Client: A leucine on one helix of my target lies directly beneath the antibody's heavy-chain loops. The target is ModE, a DNA-binding transcriptional regulator from Bacillota: MTSNKLHPVLTVRFYNSEKCFGPGLARLLLCVNDLKSLRAAAASMEMAYSKAWRIVKQSEAALGFKLLLRTTGGRHGGGAVLTSEAKTLLEKYSAYVLKLEEDGQKLFEEMFNQ

The starting antibody Fv is: VH: QVQLQESGPGLVKPSETLSLTCTVSGFDLFINGLHWVRQAPGKGLEWLGVIHFIMAKRYNTPFTSRLTISVDTSKNQFSLKLSSVTAADTAVYYCARVDRGVLAHWGQGTLVTVSS VL: EIVLTQSPDFQSVTPKEKVTITCRASQSVKKFLHWYQQKPDQSPKLLIKHASELQSGIPSRFSGSGSGTDFTLTINSLEAEDAATYYCQQDLKTPYTFGQGTKLEIK

Predicted starting complex, target first:
Amino acid sequence: MTSNKLHPVLTVRFYNSEKCFGPGLARLLLCVNDLKSLRAAAASMEMAYSKAWRIVKQSEAALGFKLLLRTTGGRHGGGAVLTSEAKTLLEKYSAYVLKLEEDGQKLFEEMFNQ
Amino acid sequence: QVQLQESGPGLVKPSETLSLTCTVSGFDLFINGLHWVRQAPGKGLEWLGVIHFIMAKRYNTPFTSRLTISVDTSKNQFSLKLSSVTAADTAVYYCARVDRGVLAHWGQGTLVTVSS
Amino acid sequence: EIVLTQSPDFQSVTPKEKVTITCRASQSVKKFLHWYQQKPDQSPKLLIKHASELQSGIPSRFSGSGSGTDFTLTINSLEAEDAATYYCQQDLKTPYTFGQGTKLEIK
């Protein structure tokens, strides 16, 4: 009965003149932080490594700061760690999304499910 | 199907750290939040905190100095650590997930007893 | 913190009777008040969400009403399986809080 009821799904993206940051890149960076490898992180998301690099480089250019630092000795290439700027951005993005989802669910309930 | 299963030590000595895990399936760890709730024997329910998007955390005020909620994405596991435990921390501990704004999916709970 | 106070703390009831449980919030929670049923050795089960919306799979003898600070859970014709502890819960503001519980027993 209630399975057909409308509910919101939010996707949060940041732009300046170009797309700077969104949930796909956030997930990729979280995987890099866990796996210490962009190649491994991309593989875990079933994303081509070249696409992962392109997304990171495009975001860095738009943001004006680095998101990744390369590390030596990655077995299959792609050893990487997050910069402090990337960690801060992720923390703020995550907190921003949590607040929006909480408020958004309540706003939707008030406006659409009388 | 969303499934949640708590696992813990059963018995913890006073002053030590209580450590629990919640193994999850059927939802995306990176998008959905996971909540922890406890219930002392014969008592009511107490919300402990939430972790969302594996990084954003919010704790109930009395626990901010003792509680750590975390996730291991490779194992689909959320963790709770509560330091410096006393008998007052004896409870059944639940992990729970929001569905459409409401805590609708609960694990079976795991009893942790704090005793010498 | 928003305190939820339930009444009564316990009630012994006869099958087929109507049962009413109240929940009072220390400040308005609008309609963001939910009701749970908990049987011994089981996890809480969601019954009513947003004050009055029946959760899927819950019998129609359960209903909820209210808004703001005063809320009611009603069981129109009590069945033996409804013997349990009932909790109200608010999620308008963190920390999320629960009422102290209402235990229903069958006479």

Consultant: That is Leu30. Numbering is sequential along each chain; H: and L: mark the heavy and light chains, and target residues have no prefix. Every structure and outcome here is computed, and none is measured.

Client: What does H:D28Q/H:H52I/H:I54K do?

Consultant: It is far inferior by the score, so the start remains the template, the running best on which each step builds. There, H:Asp28 forms a salt bridge with Arg27, H:His52 touches Leu98 and hydrogen-bonds to Glu101, and H:Ile54 rests against Leu30. The variant cannot be placed reliably, and no single swap can be blamed.

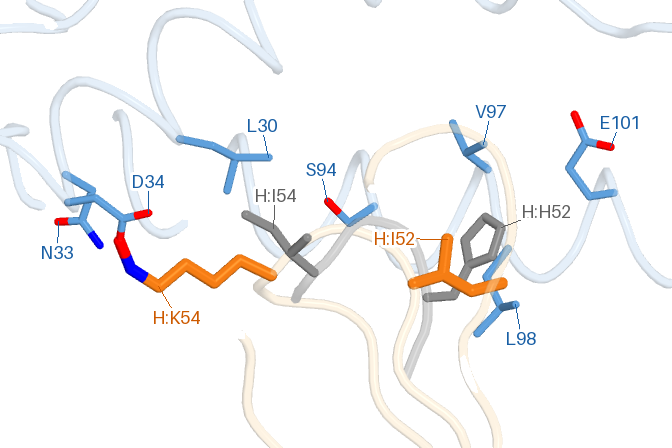
H:H52I/H:I54K near Leu30, Leu98 and Glu101, with old side chains gray, new ones orange and target residues blue. Only one of the repeated predictions is pictured each time, with dashes for its possible hydrogen bonds; the text follows the consensus of the predictions, so the two can differ.

Client: And H:F53V, in CDR-H2?

Consultant: Inferior by the score. The phenylalanine spans Ala26, Leu30, Tyr93 and Ser94, whereas valine only grazes Leu30. H:Ile54 picks up Tyr93 and Ser94, but valine is probably too short for this space between helices.

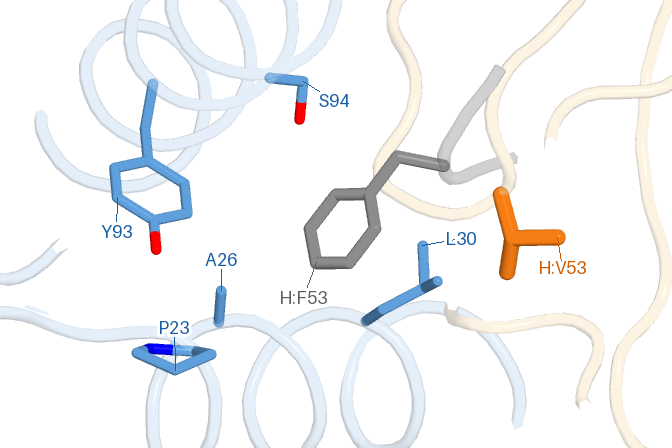
H:F53V with Ala26, Leu30, Tyr93 and Ser94.

Client: What about H:R58W/H:G101Y?

Consultant: By the score, that pair is far inferior. The template's H:Arg58 lies against Leu98 and pairs with Glu102, while H:Gly101 in CDR-H3 skims Gln105. The variant has no dependable pose; lost charge or added bulk could be responsible.

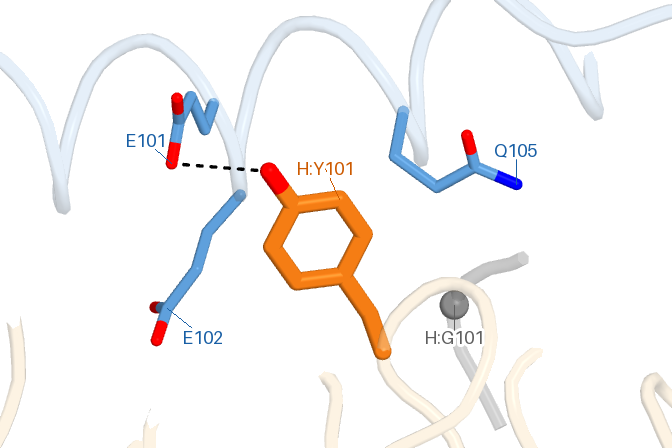
H:G101Y beside the target's Glu101, Glu102 and Gln105.

Client: H:G101R on its own?

Consultant: Also far inferior, with no trustworthy placement. Since tyrosine and arginine are both large, I infer that the loop needs glycine's smallness or flexibility near Gln105.

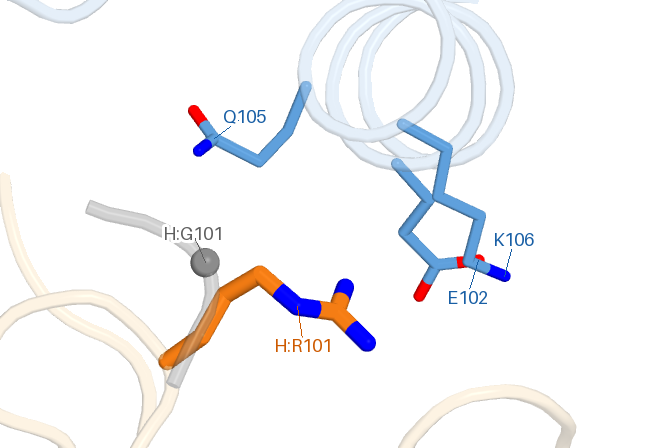
H:G101R with Glu102, Gln105 and Lys106.

Client: How does L:S56A in CDR-L2 fare?

Consultant: It is about level by the score, and the template stays. Serine only brushes Thr2 and alanine makes no lasting contact, so little seems at stake.

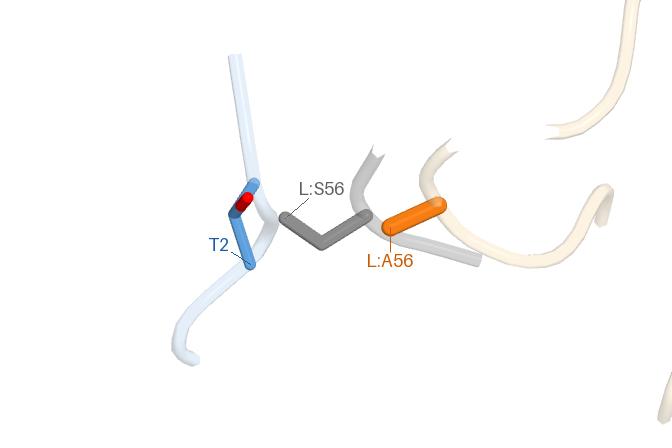
L:S56A near Thr2.

Client: And H:H52L/H:M55L/L:K30Q?

Consultant: That step is far inferior. It gives up histidine's hydrogen bond to Glu101, replaces the methionine lying against Leu30, Leu90 and Glu91, and removes the charge pairing L:Lys30 with Glu110. Without a credible pose, I cannot say what the new residues touch.

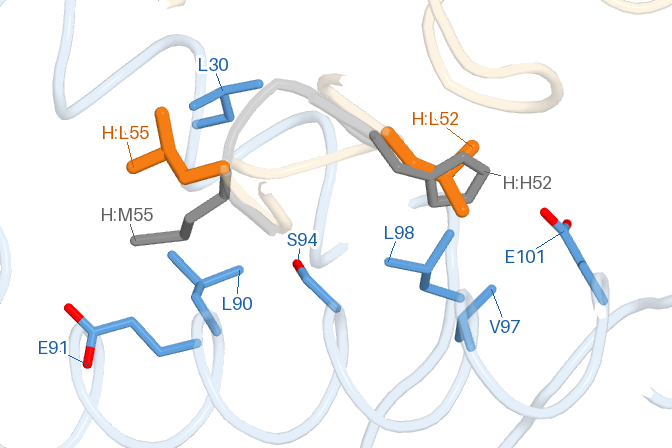
H:H52L/H:M55L with Leu30, Leu90, Leu98 and Glu101.

Client: What comes of H:D28Y/H:R58N/L:H50N?

Consultant: A design inferior by the score. H:Tyr28 touches Arg27 without the salt bridge, H:Asn58 loses Leu98 and Glu102, and L:Asn50 preserves histidine's hydrogen bond to Glu109. The missing charge pairs are plausible causes, though neither is isolated.

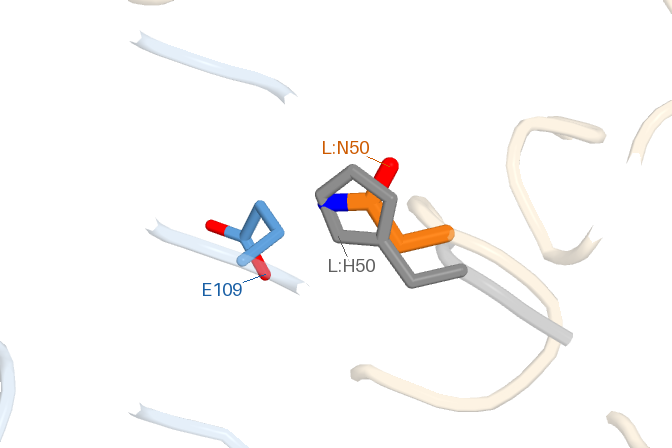
L:H50N beside Glu109.

Client: How about H:D28Q/L:D91E?

Consultant: Inferior again. In CDR-L3, L:Glu91 keeps the backbone hydrogen bond to Lys106 and adds a salt bridge, but H:Gln28 lets go of Arg27, and heavy-chain contacts with Cys31 and Leu90 disappear. The new charge pair apparently does not compensate.

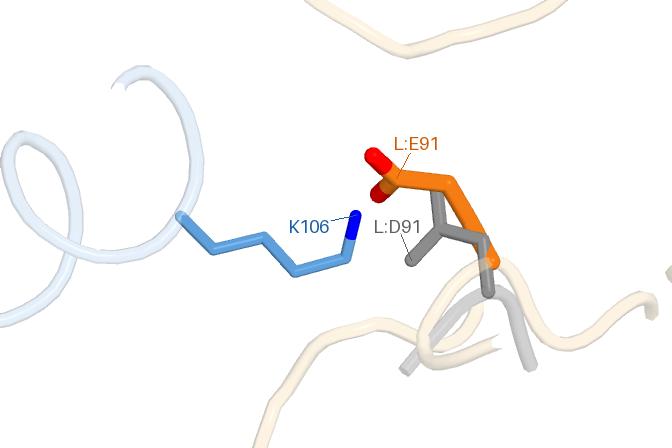
L:D91E beside Lys106.

Client: And H:I31S/H:H52D/L:E53R?

Consultant: The score rates it inferior. L:Arg53 pairs with Glu109 but faces a like charge in Lys5, reversing glutamate's situation. H:Ser31, like isoleucine, hardly reaches Glu101. H:Asp52 loses the hydrogen bond to Glu101, an acid that may repel it, and the Arg27 salt bridge goes too.

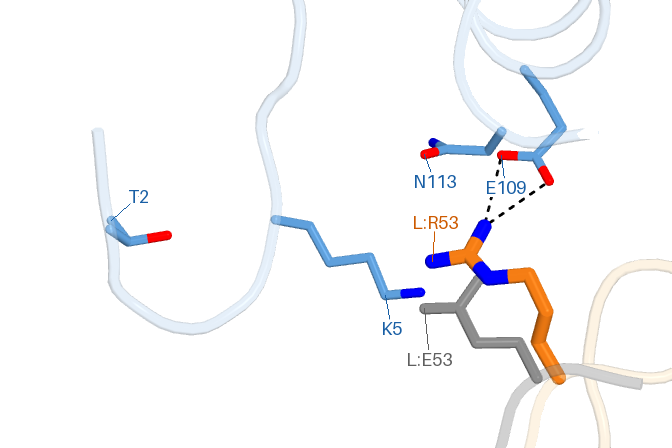
L:E53R with Lys5, Glu109 and Asn113.

Client: What happens with H:F53M/H:I54W/L:K31I?

Consultant: It is superior by the score and becomes the template. Where isoleucine met only Leu30, the broad ring of H:Trp54 covers Arg27, Leu30 and Cys31. Flexible H:Met53 keeps Tyr93 and Ser94, trading Ala26 and Leu30 for Val97. L:Ile31 surrenders lysine's bonds to Glu109 and Asn113. Better coverage of the helices may outweigh that loss, but the swaps share the credit.

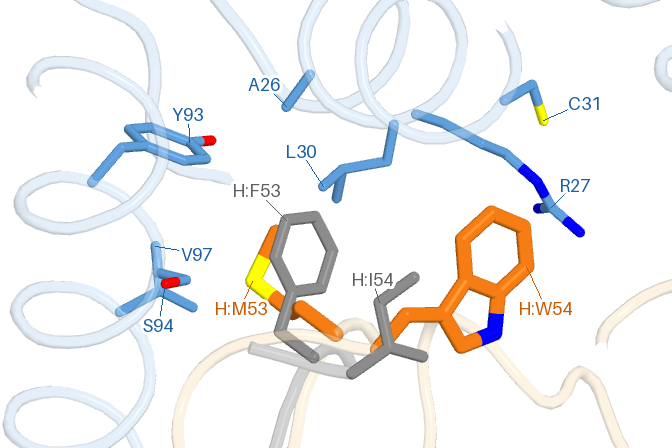
H:F53M/H:I54W with Arg27, Leu30, Cys31, Tyr93 and Val97.

Client: L:L92E, in CDR-L3?

Consultant: That is inferior to the new template. Leucine leans on Lys106, while glutamate makes a backbone hydrogen bond but no salt bridge. Lysine has a long hydrocarbon stem, which may prefer a nonpolar neighbour here.

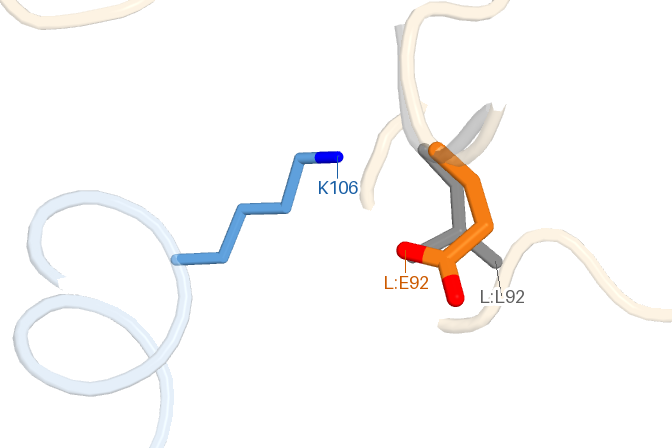
L:L92E beside Lys106.

Client: What does H:D28Y do alone?

Consultant: It comes out inferior by the score. The Arg27 salt bridge gives way to a glancing touch, and H:Trp54 loses Cys31. This isolates the CDR-H1 position and suggests that its negative charge matters.

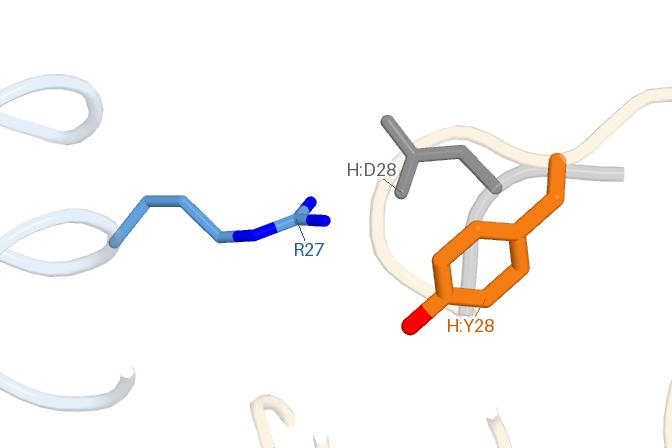
H:D28Y beside Arg27.

Client: And H:D28S/H:M55V/L:L92P?

Consultant: Inferior as well. Serine loses Arg27, and valine keeps Leu30 but falls short of Leu90 and Glu91. Proline still touches Lys106, and L:Tyr96 gains a hydrogen bond to Glu102, so I suspect the heavy-chain swaps.

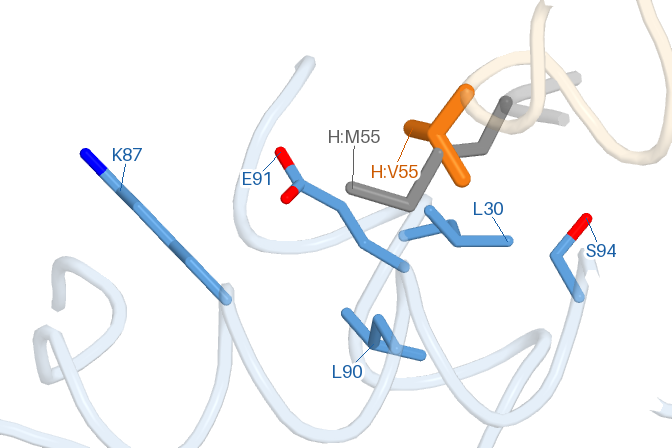
H:M55V with Leu30, Leu90 and Glu91.

Client: How does H:G33R/H:H52F compare?

Consultant: By the score it is superior, and both swaps enter the template. Glycine had no stable contact, whereas H:Arg33 reaches from CDR-H1 to Leu98 and Glu102. H:Phe52 forgoes histidine's hydrogen bond and lies against Val97, Leu98 and Glu101. A nonpolar ring and a positive neighbour plausibly suit this acid-edged hydrophobic patch, though their contributions cannot be separated.

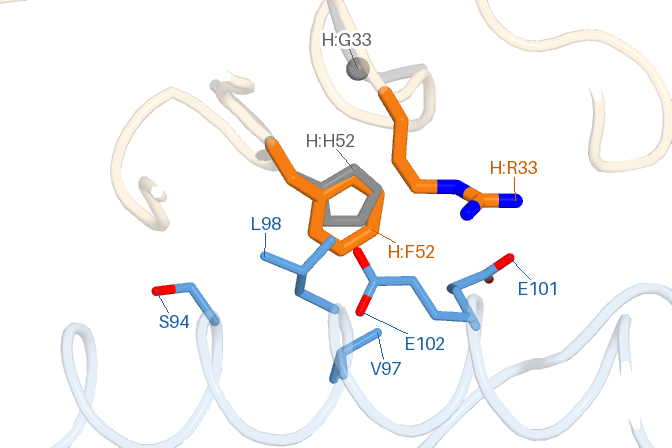
H:G33R/H:H52F with Val97, Leu98, Glu101 and Glu102.

Client: What about L:F32Y in CDR-L1?

Consultant: The score is essentially unchanged, so phenylalanine stays. Tyrosine adds hydrogen bonds to Glu110 and the Lys106 backbone but stops resting on Glu109. Such bonds may merely replace ones made with water.

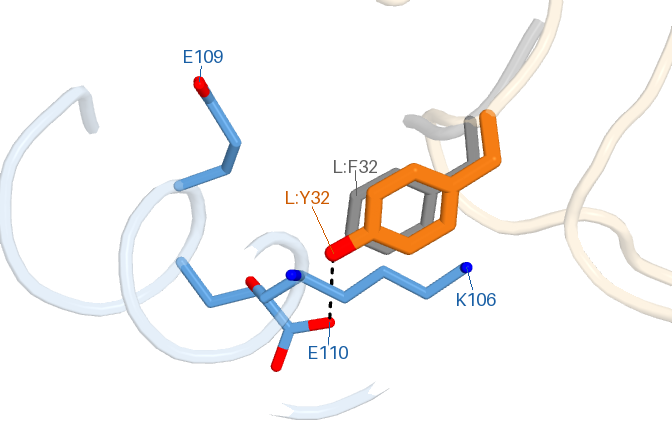
L:F32Y with Lys106, Glu109 and Glu110.

Client: And H:F52K/H:M53F/L:F32H?

Consultant: Far inferior by the score. H:Lys52 gains a salt bridge to Glu101, but both heavy-chain positions lose Val97, and H:Trp54 leaves Arg27. L:His32 hydrogen-bonds to Glu110 while losing Glu109. Disrupted packing probably costs more than the polar contacts return.

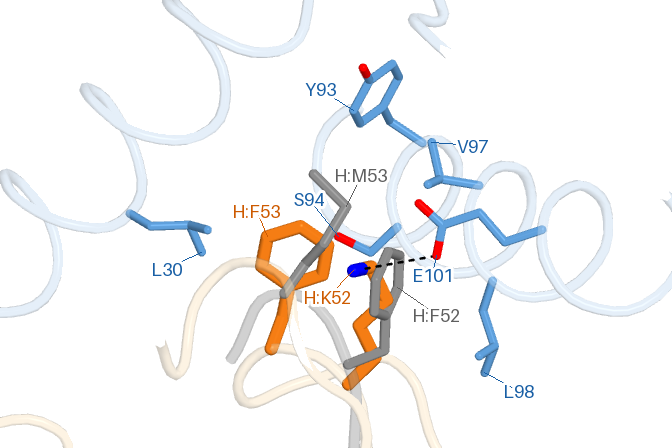
H:F52K/H:M53F with Leu30, Ser94, Val97 and Glu101.

Client: What does H:M55I give?

Consultant: A design superior by the score, which becomes the template. Isoleucine keeps Leu30 and Leu90 and exchanges Glu91 for Ser94, although H:Arg58 comes off Leu98. It is less flexible than methionine and longer than valine, which may explain the fit.

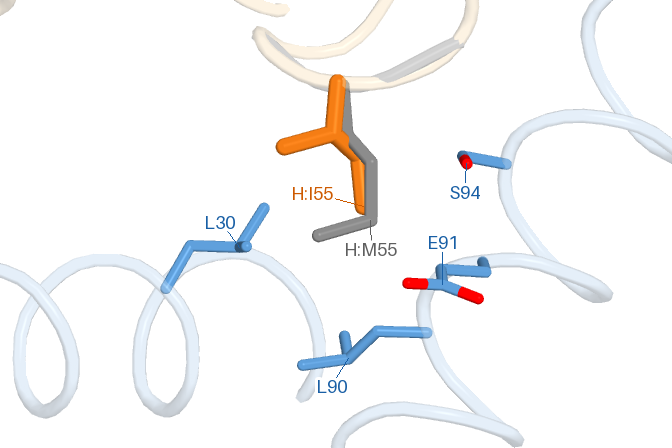
H:M55I with Leu30, Leu90, Glu91 and Ser94.

Client: Which design is best overall?

Consultant: The one carrying H:G33R/H:H52F/H:F53M/H:I54W/H:M55I/L:K31I. It is far superior to the start by the score, and its interface is confidently predicted: VH: QVQLQESGPGLVKPSETLSLTCTVSGFDLFINRLHWVRQAPGKGLEWLGVIFMWIAKRYNTPFTSRLTISVDTSKNQFSLKLSSVTAADTAVYYCARVDRGVLAHWGQGTLVTVSS VL: EIVLTQSPDFQSVTPKEKVTITCRASQSVKIFLHWYQQKPDQSPKLLIKHASELQSGIPSRFSGSGSGTDFTLTINSLEAEDAATYYCQQDLKTPYTFGQGTKLEIK

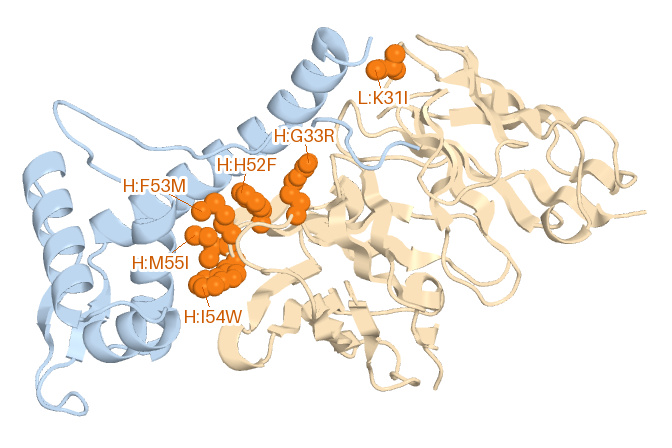
The final complex, with the target pale blue, the binder pale orange and side chains that differ from the start as orange spheres.

Client: So what does this target want from a binder?

Consultant: The predictions favor a hydrophobic CDR-H2 with closely fitted shapes: aromatic H:Phe52 over Val97 and Leu98, long H:Met53 along Tyr93 and Val97, broad H:Trp54 across Leu30 and Cys31, and branched H:Ile55 against Leu30 and Leu90. H:Phe30 and H:Arg33 extend that surface. Several of these arrived together, so their individual worth is uncertain.

Around that core, they favor keeping complementary charges, with H:Asp28 at Arg27 best supported, followed by H:Arg58 at Glu102 and L:Lys30 at Glu110. Near Lys106, they favor nonpolar L:Leu92 and an aromatic ring, either L:Phe32 or tyrosine.

They argue against enlarging H:Gly101, shortening H:Met53 or H:Ile55 to valine, neutralizing H:Asp28, or putting charge into the hydrophobic core, although some of that evidence comes from combined swaps. An extra salt bridge or hydrogen bond is no guarantee of better predicted binding when packing is lost alongside it.